A nanobody against a Desulfuribacillus spore coat protein

The target was a spore coat protein from Desulfuribacillus.

Target sequence: MSNMSPMKQMTLSEKDLMYINDELNTELLMVKRYHEAAQQVTDQELQHAFRQACDMHQRHYQTILSHLQGMSQGQMQ

Starting nanobody: QVQLQESGGGLVQSGGSLRLSCAASRNFLSLGTMGWYRQAPGNQRELVASIVSRSVTLYVDSVKGRFTISRDIAENTVYLQMNSLNPEDTAVYYCKGNVVTSYSVTNYWGKGTQVTVSS

Computed backbone of the complex, before any changes:
């Protein structure tokens, strides 16, 4: 962390990894929460909004995973 | 409620290997993280390795290339293969798992297993 090369490469600290784990869990919670909410309401506009929120958090989750896979593979030389 | 139990710790000479196991009392839902943490005397508990999805694992730099985290879903067990150990790896190693529901994220910790690496 203390001697980072600008923009060419980022290393993750132990603290960064802990924050990333927490963020992944939060995104997953939101996916599950909106999924359940969409199943529990009968108003079609609310159902649509909840499904859209669910999809948004699923995309965020996958985006985070994709970045982690890129970092992991870049280090597995 | 989930219970985690670590095993496989012990005393080993520098350069040696150990394999830690963490047995879960039931299958964790696949929608969370599982990992190994360690705590040396006087330090905070720190992440060592994490399985964040079916195909994504993370390691701190100090153990990358030497440690391998894995799981056996059928056995409800997570492993940490530790190779090329050195005295700086001496710590209590803890298994952590998450259960993520629509309601909460709940963390579960094992009791810890001591790993001591002599020079």
């Amino acid at each position: 962390m203390s001697n980072m090369s600008p923009m060419k490469q980022m290393t993750l600290s132990e603290k960064d990894l802990m924050y990333i784990n927490d963020e992944l869990n939060t995104e997953l919670l939101m996916v599950k929460r909106y999924h359940e909410a969409a199943q529990q309401v009968t108003d079609q506009e609310l159902q649509h909004a909840f499904r859209q929120a669910c999809d948004m958090h699923q995309r965020h989750y996958q985006t985070i995973l994709s970045h982690l896979q890129g970092m992991s593979q870049g280090q597995m030389q | 409620q989930v219970q985690l139990q670590e095993s496989g710790g012990g005393l080993v000479q520098s350069g040696g290997s150990l394999r830690l196991s963490c047995a879960a009392s039931r299958n964790f839902l696949s929608l969370g993280t599982m990992g190994w943490y360690r705590q040396a005397p006087g330090n905070q508990r720190e992440l060592v390795a994490s399985i964040v999805s079916r195909s994504v694992t993370l390691y701190v730099d100090s153990v990358k290339g030497r440690f391998t985290i894995s799981r056996d879903i059928a056995e409800n067990t997570v492993y940490l293969q530790m190779n090329s150990l050195n005295p700086e790896d001496t710590a209590v190693y803890y298994c952590k798992g998450n259960v993520v529901t629509s309601y909460s994220v709940t963390n579960y910790w094992g009791k810890g297993t001591q790993v001591t690496v002599s020079s």

All structures and binding outcomes described here were computed, and none was measured.

The first step made two substitutions in the binder's CDR3 loop, S102→T and Y103→F (numbering is sequential along each chain). The starting design, the initial incumbent, had no reliable pose on the target, so neither old residue had known partners. The predicted binding call for the pair was a loss. The variant was also unplaced, and the cost could not be divided between the added methyl group and the deleted hydroxyl.

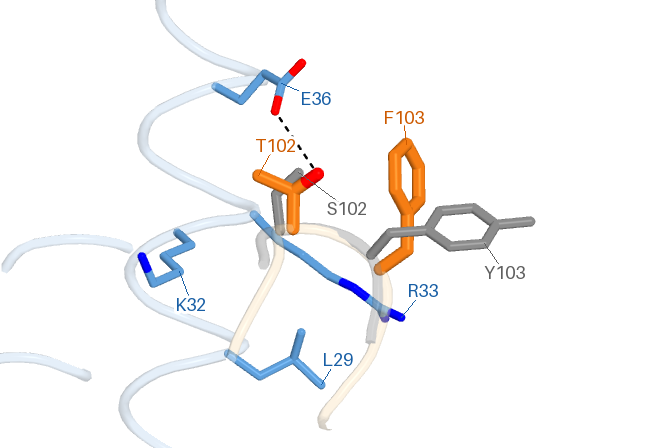
Binder S102→T and Y103→F with target L29, K32, R33 and E36, with old side chains in gray, new ones in orange and target residues in blue. Each close-up shows one of several predicted models, with close polar atoms joined by dashes; the text goes by what most predictions agree on, which may be fewer bonds.

The next step combined L58→I in CDR2 with S102→V, again at positions without defined contacts. The computed verdict was a probable impairment. Both substitutions put a branch next to the backbone, and valine removed a hydrogen-bonding group, but no dependable complex emerged to show which mattered.

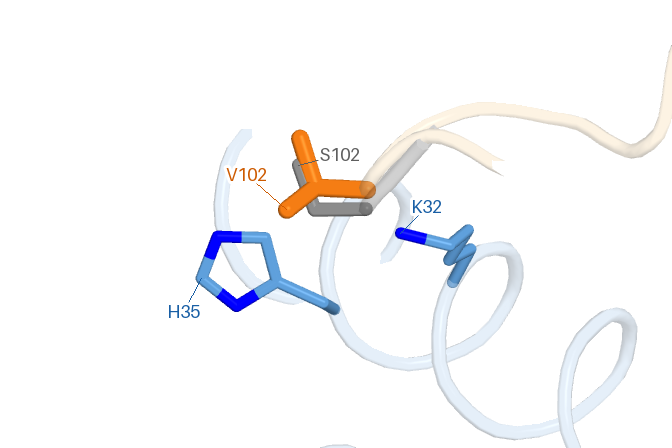
Binder S102→V with target K32 and H35, the old binder laid onto the new pose.

L31→G in CDR1 was then paired with V105→A in CDR3, trimming two aliphatic residues whose partners were unknown. There was reason to expect weaker binding. The pose stayed uncertain, so a loss of useful nonpolar surface was only a possible explanation.

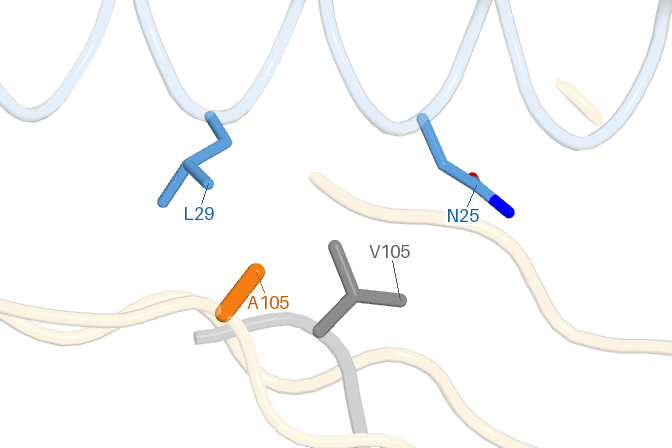
Binder V105→A with target N25 and L29.

T33→F in CDR1 and S50→A in CDR2 replaced two small hydroxyl-bearing residues, neither with an assignable contact. Predicted binding deteriorated relative to the incumbent. Either lost hydrogen bonding or the bulk of the ring could have been responsible, and the variant had no trustworthy pose to distinguish them.

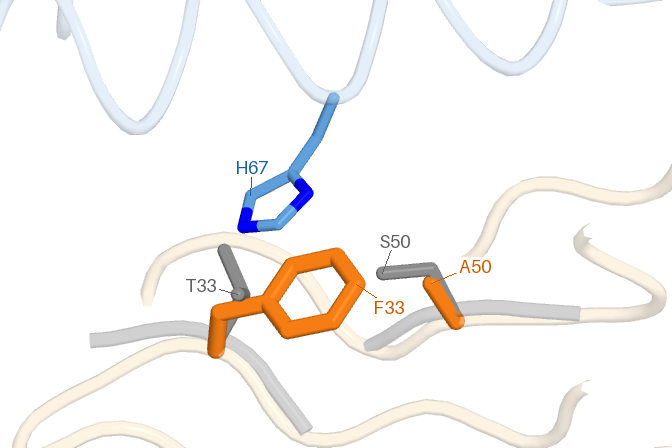
Binder T33→F and S50→A with target H67, the old binder laid onto the new pose.

S102→L, made alone, exchanged the unplaced CDR3 serine for a larger hydrophobic residue. The modelled result was a loss of binding. Although no contacts could be read, the effect belonged to a single position, suggesting that serine's small size or its hydroxyl was useful there.

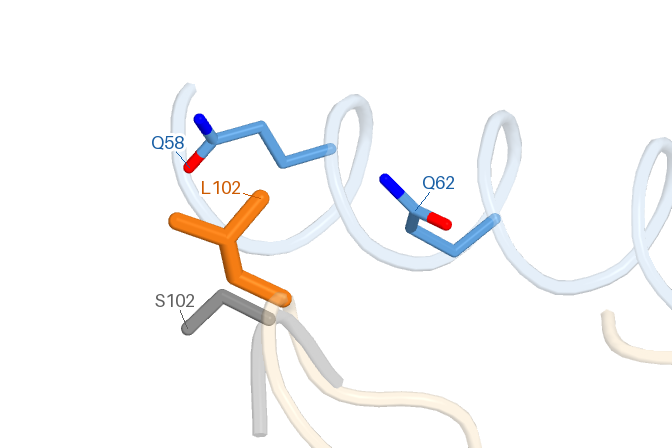
Binder S102→L with target Q58 and Q62, the old binder laid onto the new pose.

S53→G removed a CDR2 side chain that had no established partner. The predicted consequence for complex formation was a loss. Glycine may have loosened the loop, but the binder's position remained unresolved and offered no structural explanation.

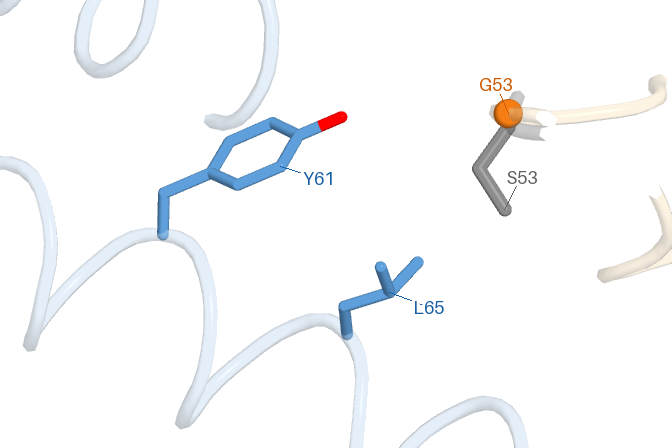
Binder S53→G with target Y61 and L65.

The following step joined L31→D with Y103→P, introducing a negative charge in CDR1 and a backbone constraint in CDR3 where contacts were undefined. The computed binding call was essentially no change, and the starting design remained the incumbent. With no settled pose, two neutral substitutions could not be told from two that cancelled.

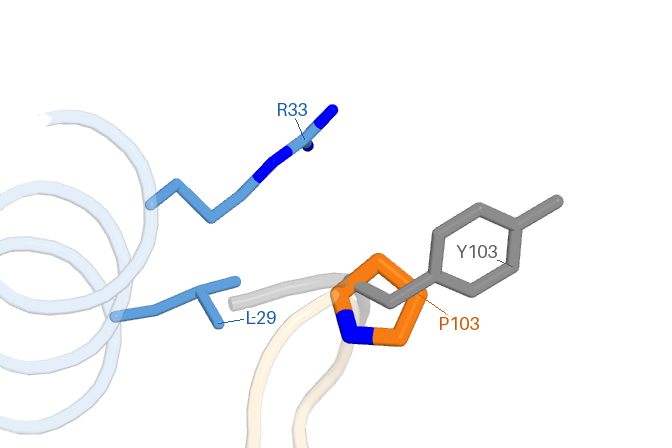
Binder Y103→P with target L29 and R33.

S55→Q lengthened a polar residue in CDR2 while Y103→S removed an aromatic ring from CDR3. Neither old residue had been located against the target. The prediction was a probable wash, and the pair was not kept. The variant could not be placed either, though the result hinted that the ring was dispensable.

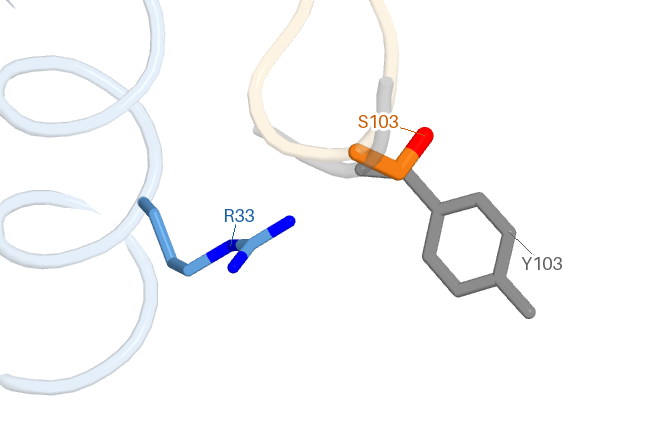
Binder Y103→S with target R33.

V100→L and T101→S altered CDR3 neighbors of unknown contacts, adding a carbon to one and taking a carbon from the other. The calculation gave grounds to expect weaker binding. No firm pose explained why such conservative substitutions carried a cost.

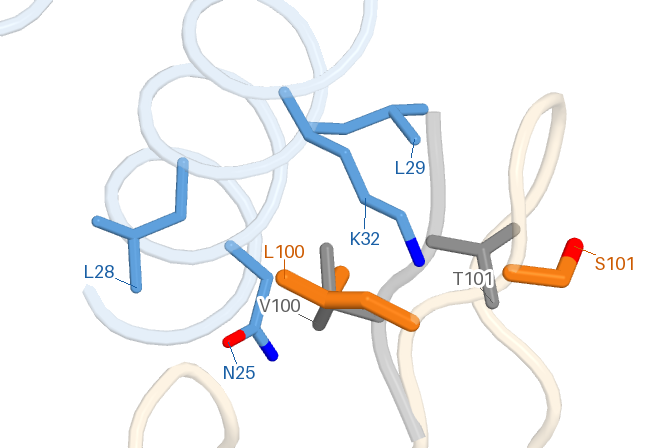
Binder V100→L and T101→S with target N25, L28, L29 and K32.

S102→Y returned to the CDR3 serine, still without identified partners, and supplied a hydroxyl on a large ring. Modelled binding fell below that of the incumbent, and the pose remained doubtful. Threonine, valine, leucine and tyrosine had now all appeared here in poorer designs, the latter two alone. A preference for a small residue would fit all four.

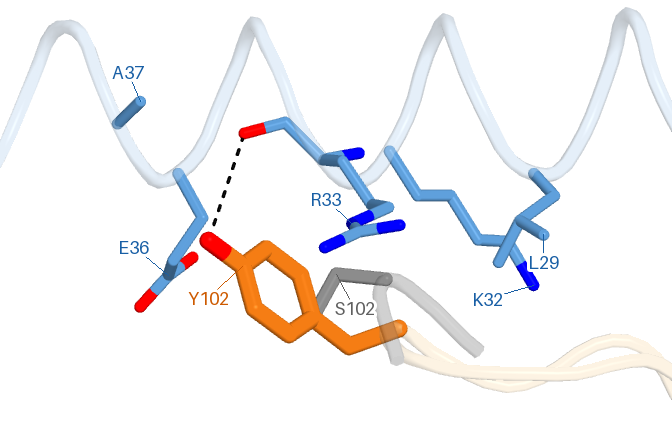
Binder S102→Y with target L29, K32, R33, E36 and A37.

L31→V and V100→L shortened one aliphatic side chain and lengthened another, neither having a defined contact. The expected result was a loss of binding, again with no reliable complex. Leucine at position 100 had now featured in two losses, which cast suspicion on it without isolating its effect.

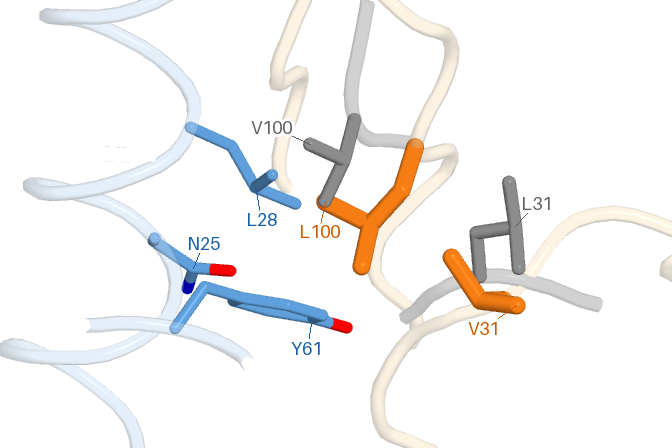
Binder V100→L and L31→V with target N25, L28 and Y61, the old binder laid onto the new pose.

S50→I and V100→A added hydrophobic bulk to CDR2 and removed some from CDR3, at positions whose partners remained unknown. For complex formation, the computed consequence was a loss. The variant gave no interpretable contacts, and either substitution could have been at fault.

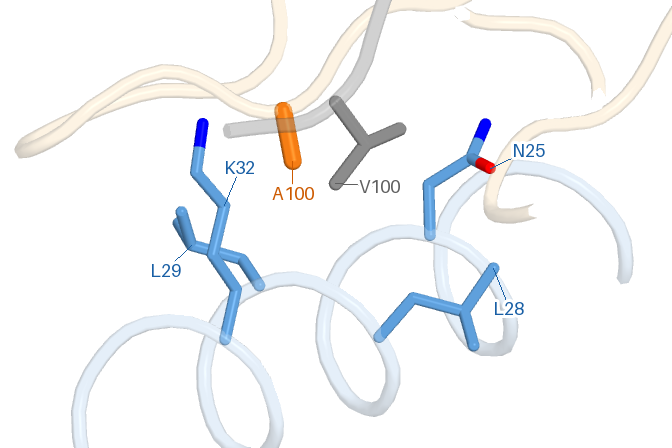
Binder V100→A with target N25, L28, L29 and K32.

L31→D was next made alone, replacing the unplaced CDR1 leucine with a carboxylate. The predicted binding call was a gain, and the variant became the incumbent. The binder now adopted a defined pose in which its D31 formed a salt bridge with target K32. Charge pairing plausibly favored one orientation in a way that leucine, glycine and valine could not. The earlier neutral result with L31→D and Y103→P now suggested that proline had offset this benefit.

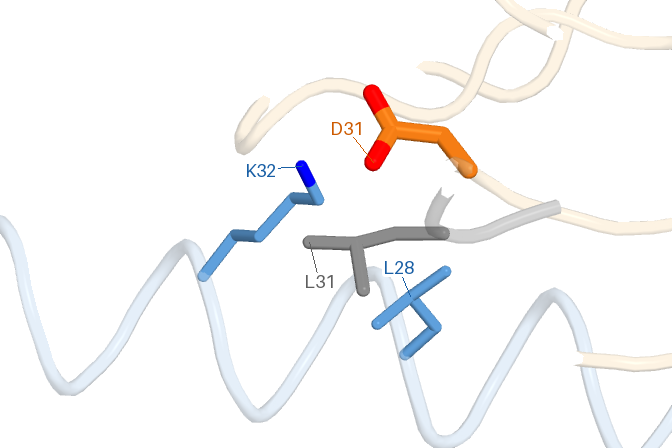
Binder L31→D with target L28 and K32.

On that incumbent, D31→G was combined with N98→L in CDR3. Binder D31 had been paired with target K32, while N98 only grazed target N25. The prediction was a probable impairment, and a large one. The defined pose disappeared, and the pair was discarded. Removal of the salt bridge was the likeliest cause, although the new leucine may have contributed.

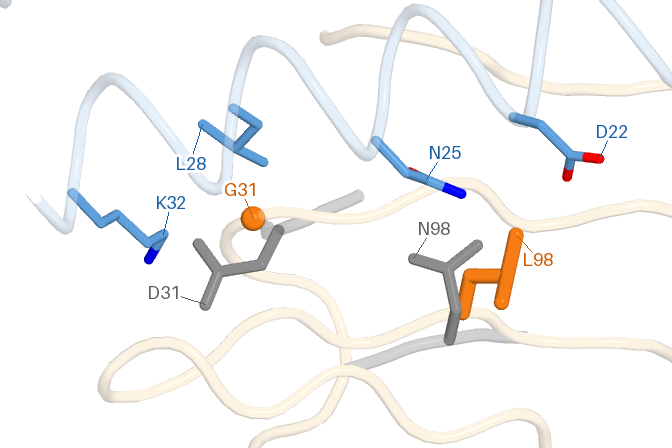
Binder N98→L and D31→G with target D22, N25, L28 and K32, the variant laid onto the earlier design's pose.

T57→G in CDR2 came together with N107→S in CDR3. Binder T57 had made a backbone hydrogen bond with target S72, and N107 had no persistent contact. There was reason to expect much stronger binding, and both substitutions were carried forward. G57 only brushed target S72 and Q75, and S107 still lacked a steady partner. The new contacts arose elsewhere: binder T33 gained a hydrogen bond and packing with target N21, and a backbone hydrogen bond with target N25. Glycine may have let the binder settle more closely against the helices, but its effect was never separated from that of N107→S.

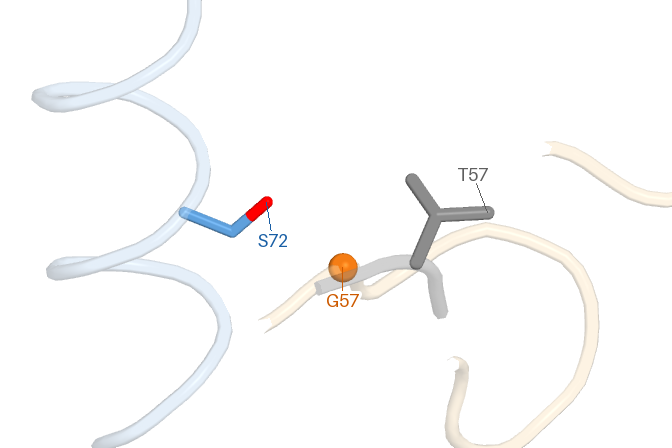
Binder T57→G with target S72.

T33→S and G57→L followed. Binder T33 had packed against and hydrogen-bonded to target N21 and N25, while G57 lay lightly against target S72 and Q75. Predicted binding deteriorated sharply, and the incumbent stood. The variant could not be placed with confidence. Serine kept the hydroxyl but lacked a methyl group that may have supported packing, and leucine added bulk where there may have been little room. Either could have unseated the binder.

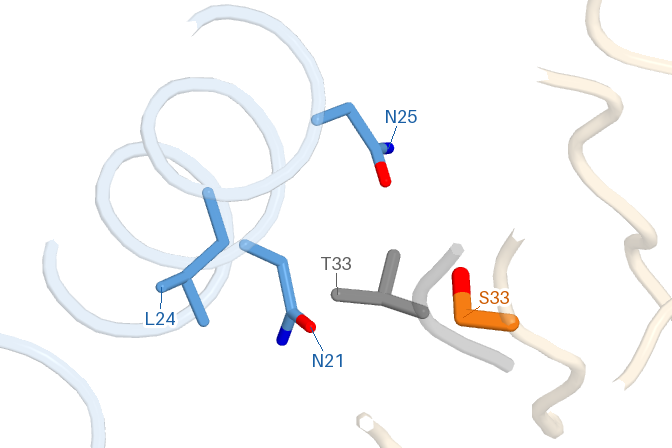
Binder T33→S with target N21, L24 and N25.

S53→G and V56→I were made together in CDR2. Binder S53 had rested against target L65, and V56 against target L65, L68 and Q69. The modelled result was an improvement in binding, and both were kept. I56 retained the partners of valine, while G53 made only glancing contact with target Y61 and L65. Farther away, binder T33 gained packing with target L24, and binder S102 with target E36. Isoleucine may have filled the leucine-rich patch better while glycine allowed a small shift. Since S53→G alone had been unfavorable in the starting design, either its effect depended on its surroundings or V56→I outweighed its cost.

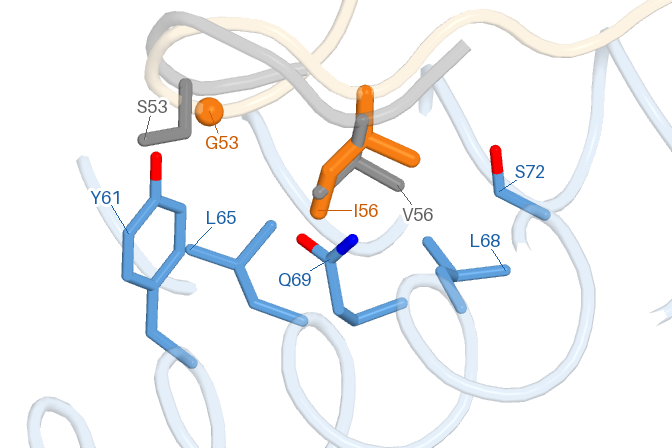
Binder V56→I and S53→G with target Y61, L65, L68, Q69 and S72.

This variant was the best overall, carrying L31→D, S53→G, V56→I, T57→G and N107→S. It was predicted to bind far better than the starting design, with moderate confidence in the modelled interface.

Final nanobody: QVQLQESGGGLVQSGGSLRLSCAASRNFLSDGTMGWYRQAPGNQRELVASIVGRSIGLYVDSVKGRFTISRDIAENTVYLQMNSLNPEDTAVYYCKGNVVTSYSVTSYWGKGTQVTVSS

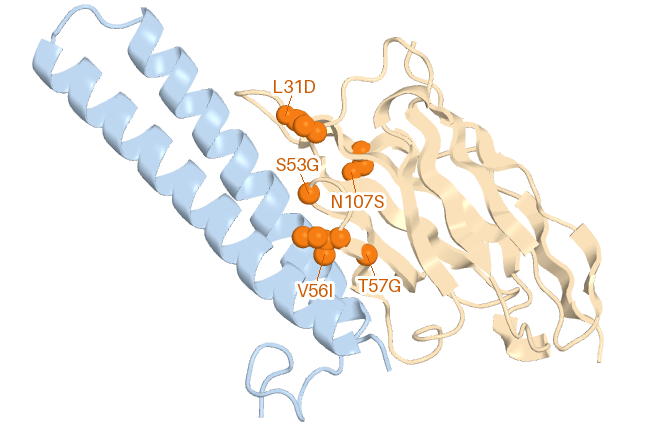
The whole final complex, with the target in pale blue, the binder in pale orange and side chains that differ from the start as orange spheres.

The predictions favored a binder that met the polar groups of the target's helices with short, complementary side chains. The clearest case was aspartate at binder position 31, which paired with target K32 and lay against L28, the only gain traced to a single substitution. Target N21 and N25 were met by binder T33, whose threonine offered both hydrogen bonding and packing, and binder S50 added a hydrogen bond to N21. At binder position 102 the predictions favored serine, which fitted against target K32 and E36, hydrogen-bonded to E36 and made a backbone hydrogen bond with R33. Binder Y103 also engaged R33 through a backbone hydrogen bond, consistent with the hint that its ring mattered little.

The target's nonpolar patches were covered by medium-sized aliphatic residues. Binder V100 and V105 lay against target N25 and L29, with V100 also reaching L28 and making a backbone hydrogen bond with K32. In CDR2, V52 met target L24, I56 met target L65, L68 and Q69, and L58 met target L17 and L68, with glycine at binder position 57 between the latter two aliphatic residues. In the framework, L47 covered target L17 and M18, and V60 rested on target E14. Binder E46 remained close to the like-charged E14, a possible liability that was not tested.

The predictions argued most directly against bulk at binder position 102 and against giving up the acid at 31. On the weaker evidence of paired substitutions, they also disfavored replacing T33, S50 or V100, placing a large side chain at 57, and introducing proline at 103.